Substitutions in a nanobody directed at a bacterial cytotoxin

The target is a bacterial cytotoxin, and the binder is a nanobody (VHH). All structures and binding effects described here are computed, with none measured. Residues are numbered sequentially along each chain, without an antibody numbering scheme.

Target sequence: MPKIEFSEHFLKLYDRLPAVIQDKVRKQIRLLAENPHHPSLQTKPIQGARGIYEARVDQNYRMTYERREDDTLLLRVVAQHDQAIKNP

Starting design: EVQLVESGGGLVQPGGSLTLSCAASGFTVSSYLMAWYRQAPGKKRELVAYINTNGRLSYMKSVKGRFTISRDNAKNSVYLQMNSLRAEDTAVYYCAAIRSTSLEKYWGQGTLVTVSS

In silico complex, binder last:
């Protein structure tokens, strides 16, 4: 099972999210740690950003992560869909 | 229960040094993202430095090169070595523990650092 790490940028973005969205992010992080292929995550590579993936938070929000060599997933961004994909 | 106790704050002249300590109980520091935040009067609390569960470090731009975060797993403690202190470093410094699987944050009560001639 992968270890989860957080970038400084992710932590700052997360802290500014509405509480309801924070709750959803926490649930999705737990799923990501248990099974990155869980259907609700809808994980996929981001076009044009080698080694960076997106995962679904809800219909409006996404989080992005990169896979490191030591089986660690580094959470990079959480934001509304277009913003998260534009600057993953 | 999770508890964090900071110590080591005080009055120091510009250019001086202080070491802040954070003793943790109720959890193992290596299992959490451990961080130092600070809050100056009238300002928002801001992230200063953190250490991830795998030992990776990060620092805010204005303290990089002057501050060092470290973790002692045997003492279940986290430290912030502060060198070349400046007046703008004056703040209450808080230790925080962040559970990586839930992002739940736990806070200490804070320790005051005053940098003044």
């Amino acid at each position: 099972m992968p270890k989860i790490e957080f970038s400084e940028h992710f932590l700052k973005l997360y802290d500014r999210l509405p509480a309801v969205i924070q709750d959803k992010v926490r649930k999705q992080i737990r799923l990501l740690a248990e099974n990155p292929h869980h259907p609700s995550l809808q994980t996929k590579p981001i076009q044009g950003a080698r080694g960076i993936y997106e995962a679904r938070v809800d219909q409006n929000y996404r989080m992005t992560y990169e896979r490191r060599e030591d089986d660690t997933l580094l959470l990079r961004v959480v934001a509304q869909h277009d913003q998260a994909i534009k600057n993953p | 229960e999770v508890q964090l106790v900071e110590s080591g704050g005080g009055l120091v002249q510009p250019g001086g040094s202080l070491t802040l300590s954070c003793a943790a109980s109720g959890f193992t520091v290596s299992s959490y993202l451990m961080a130092w935040y600070r809050q100056a009067p009238g300002k928002k609390r801001e992230l200063v430095a953190y250490i991830n569960t795998n030992g990776r470090l990060s620092y805010m731009k204005s303290v990089k090169g002057r501050f060092t975060i470290s973790r002692d797993n045997a003492k279940n403690s986290v430290y912030l070595q502060m060198n070349s202190l400046r007046a703008e470093d004056t703040a209450v410094y808080y230790c925080a523990a962040i559970r990586s699987t839930s992002l739940e944050k736990y806070w200490g009560q804070g320790t005051l650092v005053t940098v003044s001639s």

In the starting design, CDR2 lies along a target strand and the beginning of the following helix. Binder Y50 hydrogen-bonds to the backbone of target F6 and E8, binder N52 to the backbone of F6, and binder N54 to target E5. Binder R56 forms salt bridges with target E5 and D70.

Alongside these polar contacts, binder L33 in CDR1 rests against target F6, and framework L47 against target E8 and L11. In CDR3, L103 sits among target F6, Y14, R26 and I29, the S102 backbone hydrogen-bonds to target R26, and K105 pairs with target D15. This design is the first baseline, meaning the best design so far, on which each step is built.

Step 1. For the Y50S and R56H variant, binding to the target is predicted to be worse than the baseline's. In CDR2, serine is probably too short to reproduce the bonds from Y50 to the target backbone, and a mostly neutral histidine is a poor substitute in the salt bridges with target E5 and D70. The variant has no reliable pose, so either loss could be responsible. The baseline stays.

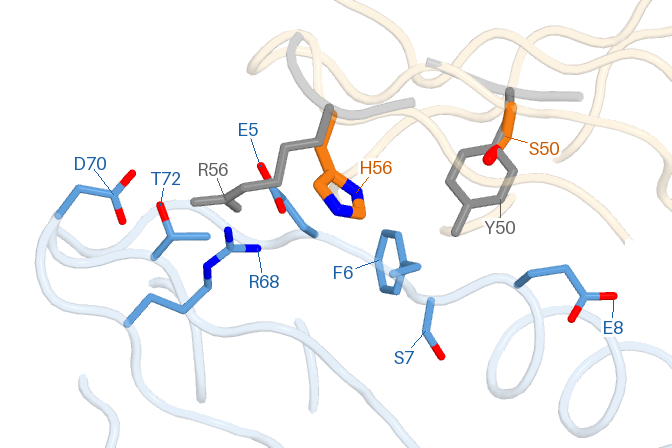
Y50S and R56H are shown with old side chains in gray, new ones in orange, and target residues, including E5, F6, E8 and D70, in blue. Here and below, any dashes link polar atoms that lie close in one sampled model; the text counts only contacts that most of the models share.

Step 2. Against the target, the L33A and L103R form is predicted to perform worse than the baseline. Both leucines touch target F6. Alanine shortens one, while arginine puts a positive charge in a largely hydrophobic patch beside target R26. These are plausible costs, although the new contacts cannot be placed with confidence. Neither substitution is kept.

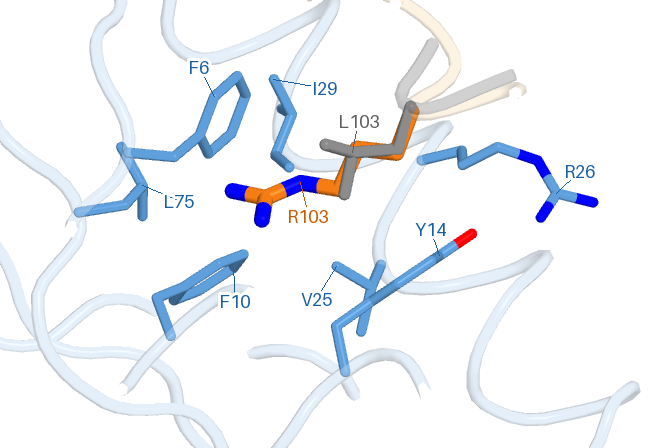
L103R is laid onto the earlier design's pose, near target F6, Y14, R26 and I29.

Step 3. Following N52K, S58Y and L103Q, computed affinity decreases relative to the baseline. In CDR2, lysine replaces a group bonded to the backbone of target F6, and tyrosine adds bulk where serine only grazes target E8. Glutamine brings a polar amide to the hydrophobic site at binder position 103. No dependable pose separates these effects, and the baseline stands.

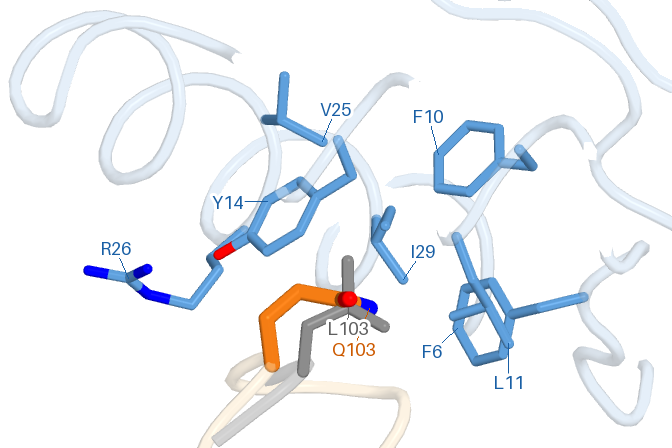
L103Q is overlaid on the earlier pose, with target F6, L11, Y14 and I29.

Step 4. For the N52R, S100P and L103A variant, the modelled interface is weaker than the baseline's. Arginine may forfeit the bond from N52 to the target backbone, and alanine has less surface than leucine. Binder S100 only brushes target I4, F6 and I29, but proline could reshape CDR3. The pose is uncertain and no single substitution can be blamed. The variant is set aside.

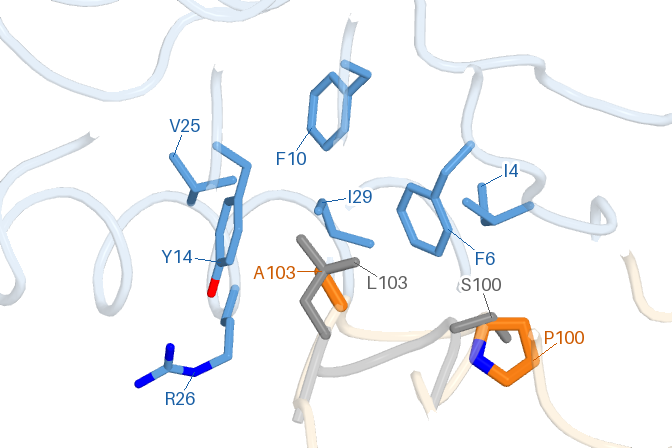
L103A and S100P are shown with target I4, F6, Y14 and I29.

Step 5. The Y59L and L103D form is expected to perform worse than the baseline. Binder Y59 in CDR2 makes only marginal contact with target E8, whereas L103 is well engaged. Taking a charged aspartate out of water and setting it against target F6 and I29 is a likely penalty, though no trustworthy pose confirms it. Both substitutions are dropped.

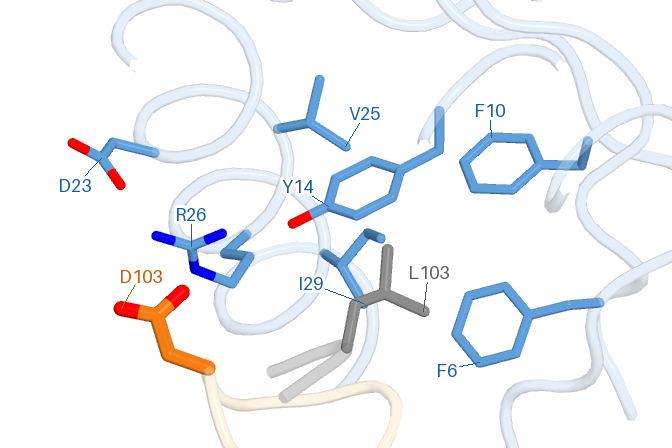
L103D is placed on the earlier pose, beside target F6, Y14, R26 and I29.

Step 6. With S100T and K105Q, predicted affinity falls below that of the baseline. Threonine adds a methyl group at a lightly engaged CDR3 position, and glutamine removes the charge that pairs with D15 on the target helix. Losing that salt bridge is a reasonable explanation, but the variant's placement is unresolved. The starting design remains the baseline.

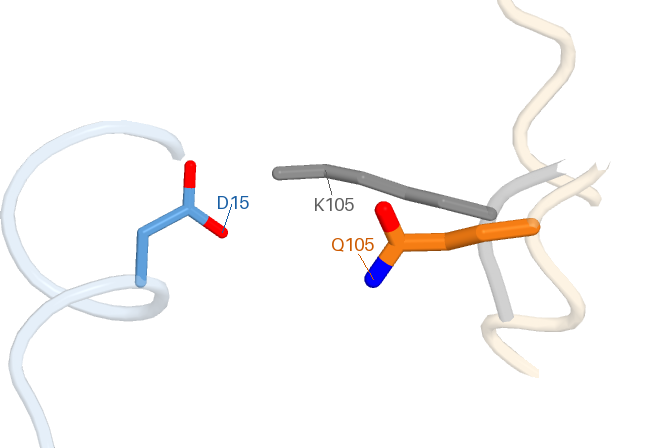
K105Q is laid onto the earlier pose, next to target D15.

Step 7. For the T53I and L103F variant, predicted binding is far better than the baseline's. In CDR2, T53 hardly reaches target I4, whereas I53 leans against target K3. F103 keeps the leucine's partners and also reaches target F10 and L11, suggesting that the ring fits this hydrophobic patch well. Elsewhere, the binder's N54 backbone bonds to target E5, S58 bonds to target E8, and S100 settles against target I4. Binder R56 loses its close packing with target E5, and S102 its bond to target R26. The gain belongs to the pair, and both enter the new baseline.

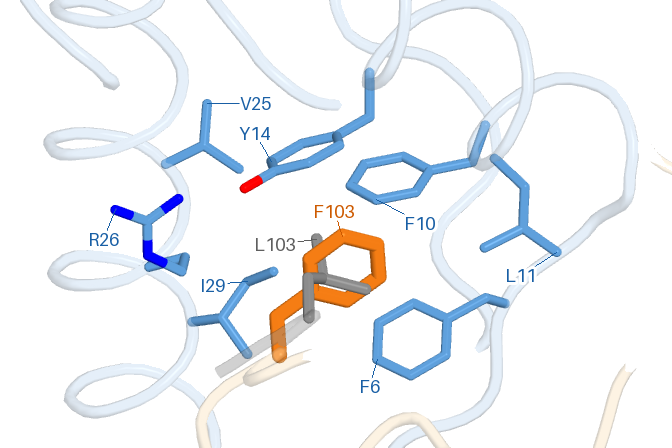
L103F is shown among target F6, F10, L11, Y14, R26 and I29.

Step 8. Against the target, the N52M, I98F and F103M form is predicted to perform far worse than the baseline. M52 lacks the amide that bonds to the backbone of target F6, and M103 gives up the aromatic ring. F98 may crowd target F6 and L11, which the CDR3 isoleucine only skims. Without a reliable pose these remain inferences. The baseline is unchanged.

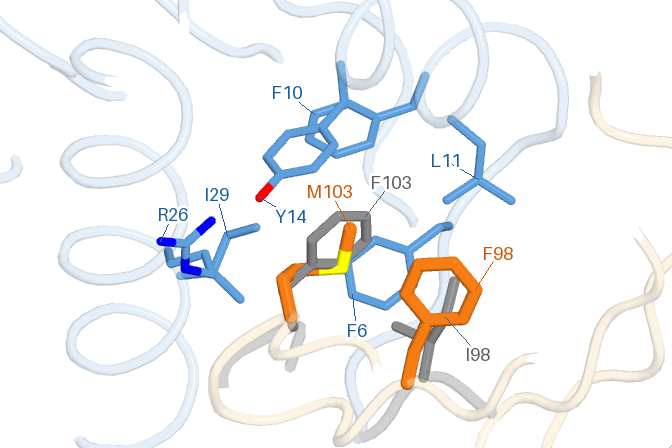
F103M and I98F are shown with target F6, F10, L11 and Y14.

Step 9. Following N52D, I53T and S100T, computed affinity increases over the baseline. The restored T53 trades nonpolar contact with target K3 for backbone and side-chain hydrogen bonds to target K3 and E5. T100 keeps the serine's contacts with target I4 and F6 and adds a bond to the I4 backbone. Binder N54 shifts from target E5 to K3.

D52 looks less favorable, since it loses the bond to the target F6 backbone and sits against the similarly charged E5. The new bonds along the strand may outweigh that cost. All three substitutions are carried forward.

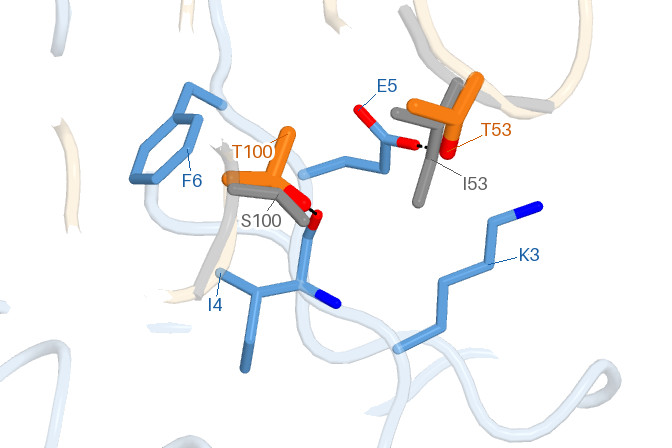
S100T and I53T are shown beside target K3, I4, E5 and F6.

Step 10. For the D52E, T101V and F103L variant, modelled binding is far worse than the baseline's. Glutamate may push its negative charge closer to target E5. In CDR3, valine removes a hydroxyl from the residue touching target A33, and leucine may give up the ring's reach to target F10 and L11. No settled pose shows which matters most, and none is kept.

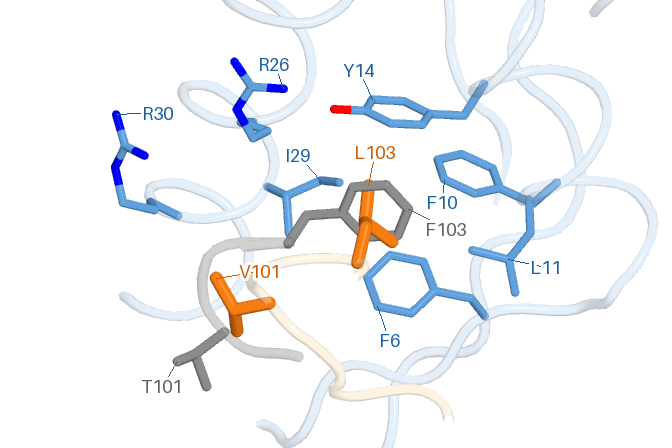
F103L and T101V are shown with target F6, F10, Y14, I29 and R30.

Step 11. The N54S and F103A form is predicted to perform better than the baseline. Binder N54 hydrogen-bonds to target K3 and T72, while S54 keeps a bond to K3 and engages target E5 through both side chain and backbone. A103 retains only target F6 and Y14 from the ring's partners. Meanwhile, framework Y37 gains a hydrogen bond to target D15, and binder I98 closes against target F6. A small adjustment in seating may compensate for the lost ring, so bulk at 103 appears dispensable in this setting. This variant becomes the baseline.

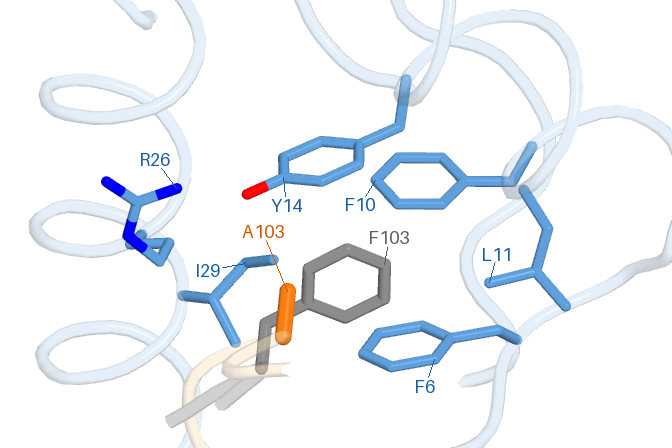
F103A is shown among target F6, F10, L11, Y14, R26 and I29.

Step 12. After R56Y and A103W, expected affinity drops far below the baseline's. By now, the only notable interaction of binder R56 is its closeness to the like-charged target R68, so its contacts do not explain the loss. Tryptophan may be too large for the space alanine occupies beside target F6 and Y14, but the variant cannot be positioned with confidence. The baseline holds.

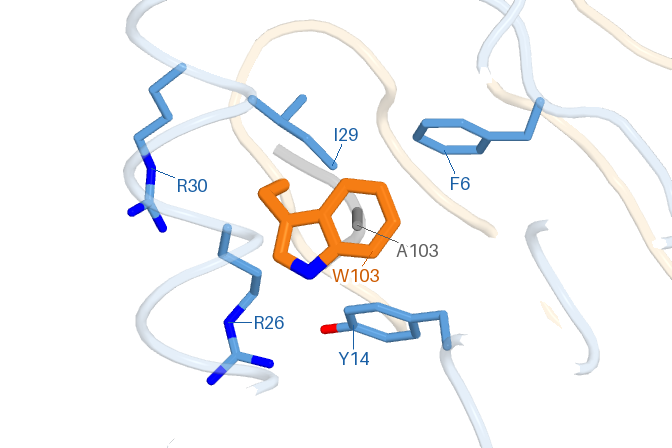
A103W is overlaid on the earlier pose, with target F6, Y14, R26, I29 and R30.

Step 13. For the T53N and R56L variant, the interface is predicted to be much weaker than the baseline's. Asparagine is polar, but its shape may not preserve the bonds from T53 to target E5. Leucine removes a repulsion with target R68, yet this is another losing variant without R56, so the arginine may matter more than its contacts suggest. The pose is too uncertain to tell, and both substitutions are discarded.

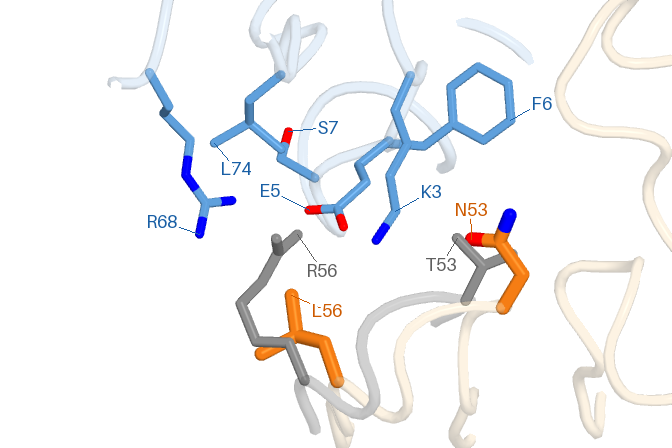
R56L and T53N are shown near target K3, E5, R68 and L74.

Step 14. Against the target, the D52K and A103N form is computed to perform far worse than the baseline. Lysine might be expected to relieve the repulsion with target E5, but its length may not fit so close to the strand. Asparagine also brings a polar group to the rings of target F6 and Y14. No credible pose tests either idea, and the baseline stays.

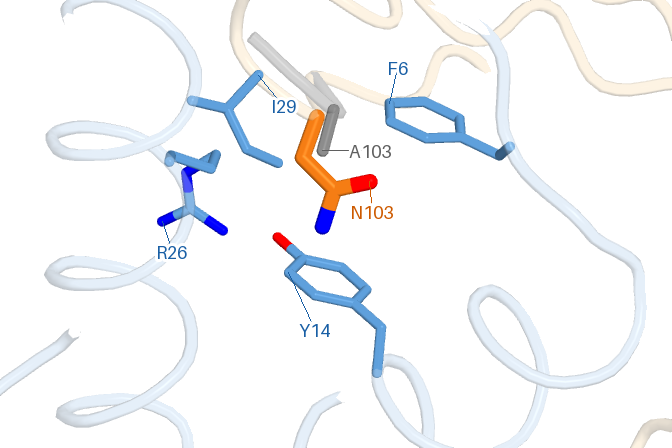
A103N is placed on the earlier pose, beside target F6, Y14, R26 and I29.

Step 15. Following T53D and T100S, predicted affinity decreases sharply from the baseline. D53 gains a salt bridge with target K3, but exchanges the threonine's bonds to target E5 for a repulsion. S100 loses the bond to the target I4 backbone and only grazes I4, F6 and I29. Binder R56 regains a salt bridge with target E5, while Y50 loses contact with target S7, D52 its packing against E5, and S54 its backbone bond to E5. The new charge pairs apparently cannot make up for a looser fit along the strand. Neither substitution is kept.

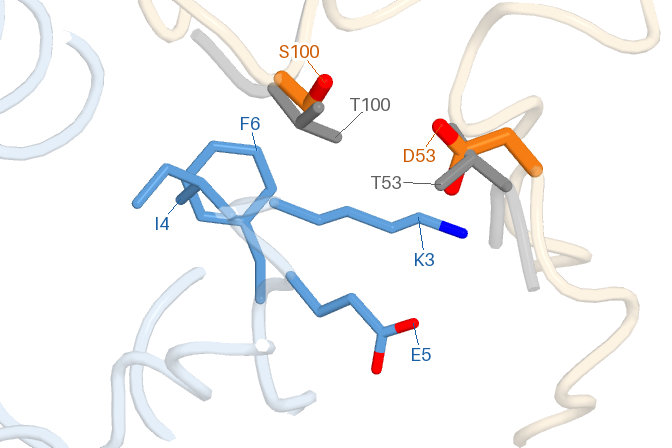
T100S and T53D are shown with target K3, I4, E5 and F6.

Step 16. For the D52R and T100S variant, binding is predicted to be far worse than the baseline's. Arginine complements the charge of target E5 but is much longer than aspartate, and serine lacks the methyl group that may help seat T100 against target I4 and F6. Poor fit is a plausible cause, though no firm pose emerges. The baseline is retained.

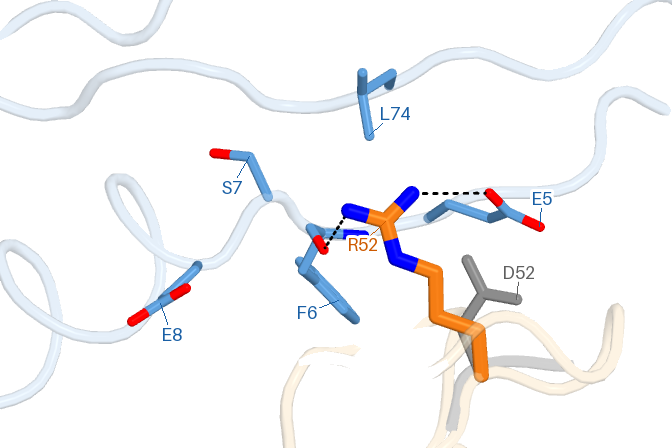
D52R is shown near target E5, F6, S7, E8 and L74.

The best design overall comes from step 11 and differs from the start by N52D, N54S, S100T and L103A. It is predicted to bind far better than the starting design, with a confidently modelled interface.

Final design: EVQLVESGGGLVQPGGSLTLSCAASGFTVSSYLMAWYRQAPGKKRELVAYIDTSGRLSYMKSVKGRFTISRDNAKNSVYLQMNSLRAEDTAVYYCAAIRTTSAEKYWGQGTLVTVSS

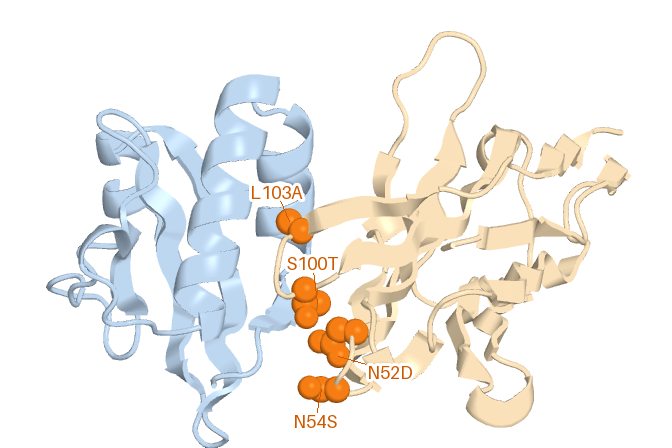
The whole final complex is shown with the target in pale blue, the binder in pale orange, and side chains that differ from the start as orange spheres.

The predictions favor a binder that follows the target from K3 to E8 with closely fitted hydrogen bonds. That means tyrosine at binder position 50 and small hydroxyl-bearing residues at T53, S54, S58 and T100. They also favor hydrophobic cover for target F6, L11 and Y14, supplied by binder L33, L47, I98 and A103, and polar partners for target D15 in binder Y37 and K105.

At binder position 52, the favored designs carry a short asparagine or aspartate, and every variant with a longer side chain loses, whatever its charge. At 103, both phenylalanine and alanine appear in improved designs, so the preferred size seems to depend on the surrounding residues. The predictions argue against polar or charged residues or tryptophan at 103, against replacing Y50, R56 or K105, and against trading the strand's hydrogen bonds for salt bridges. Because every step combines substitutions, these preferences are patterns across variants, and none is an isolated effect.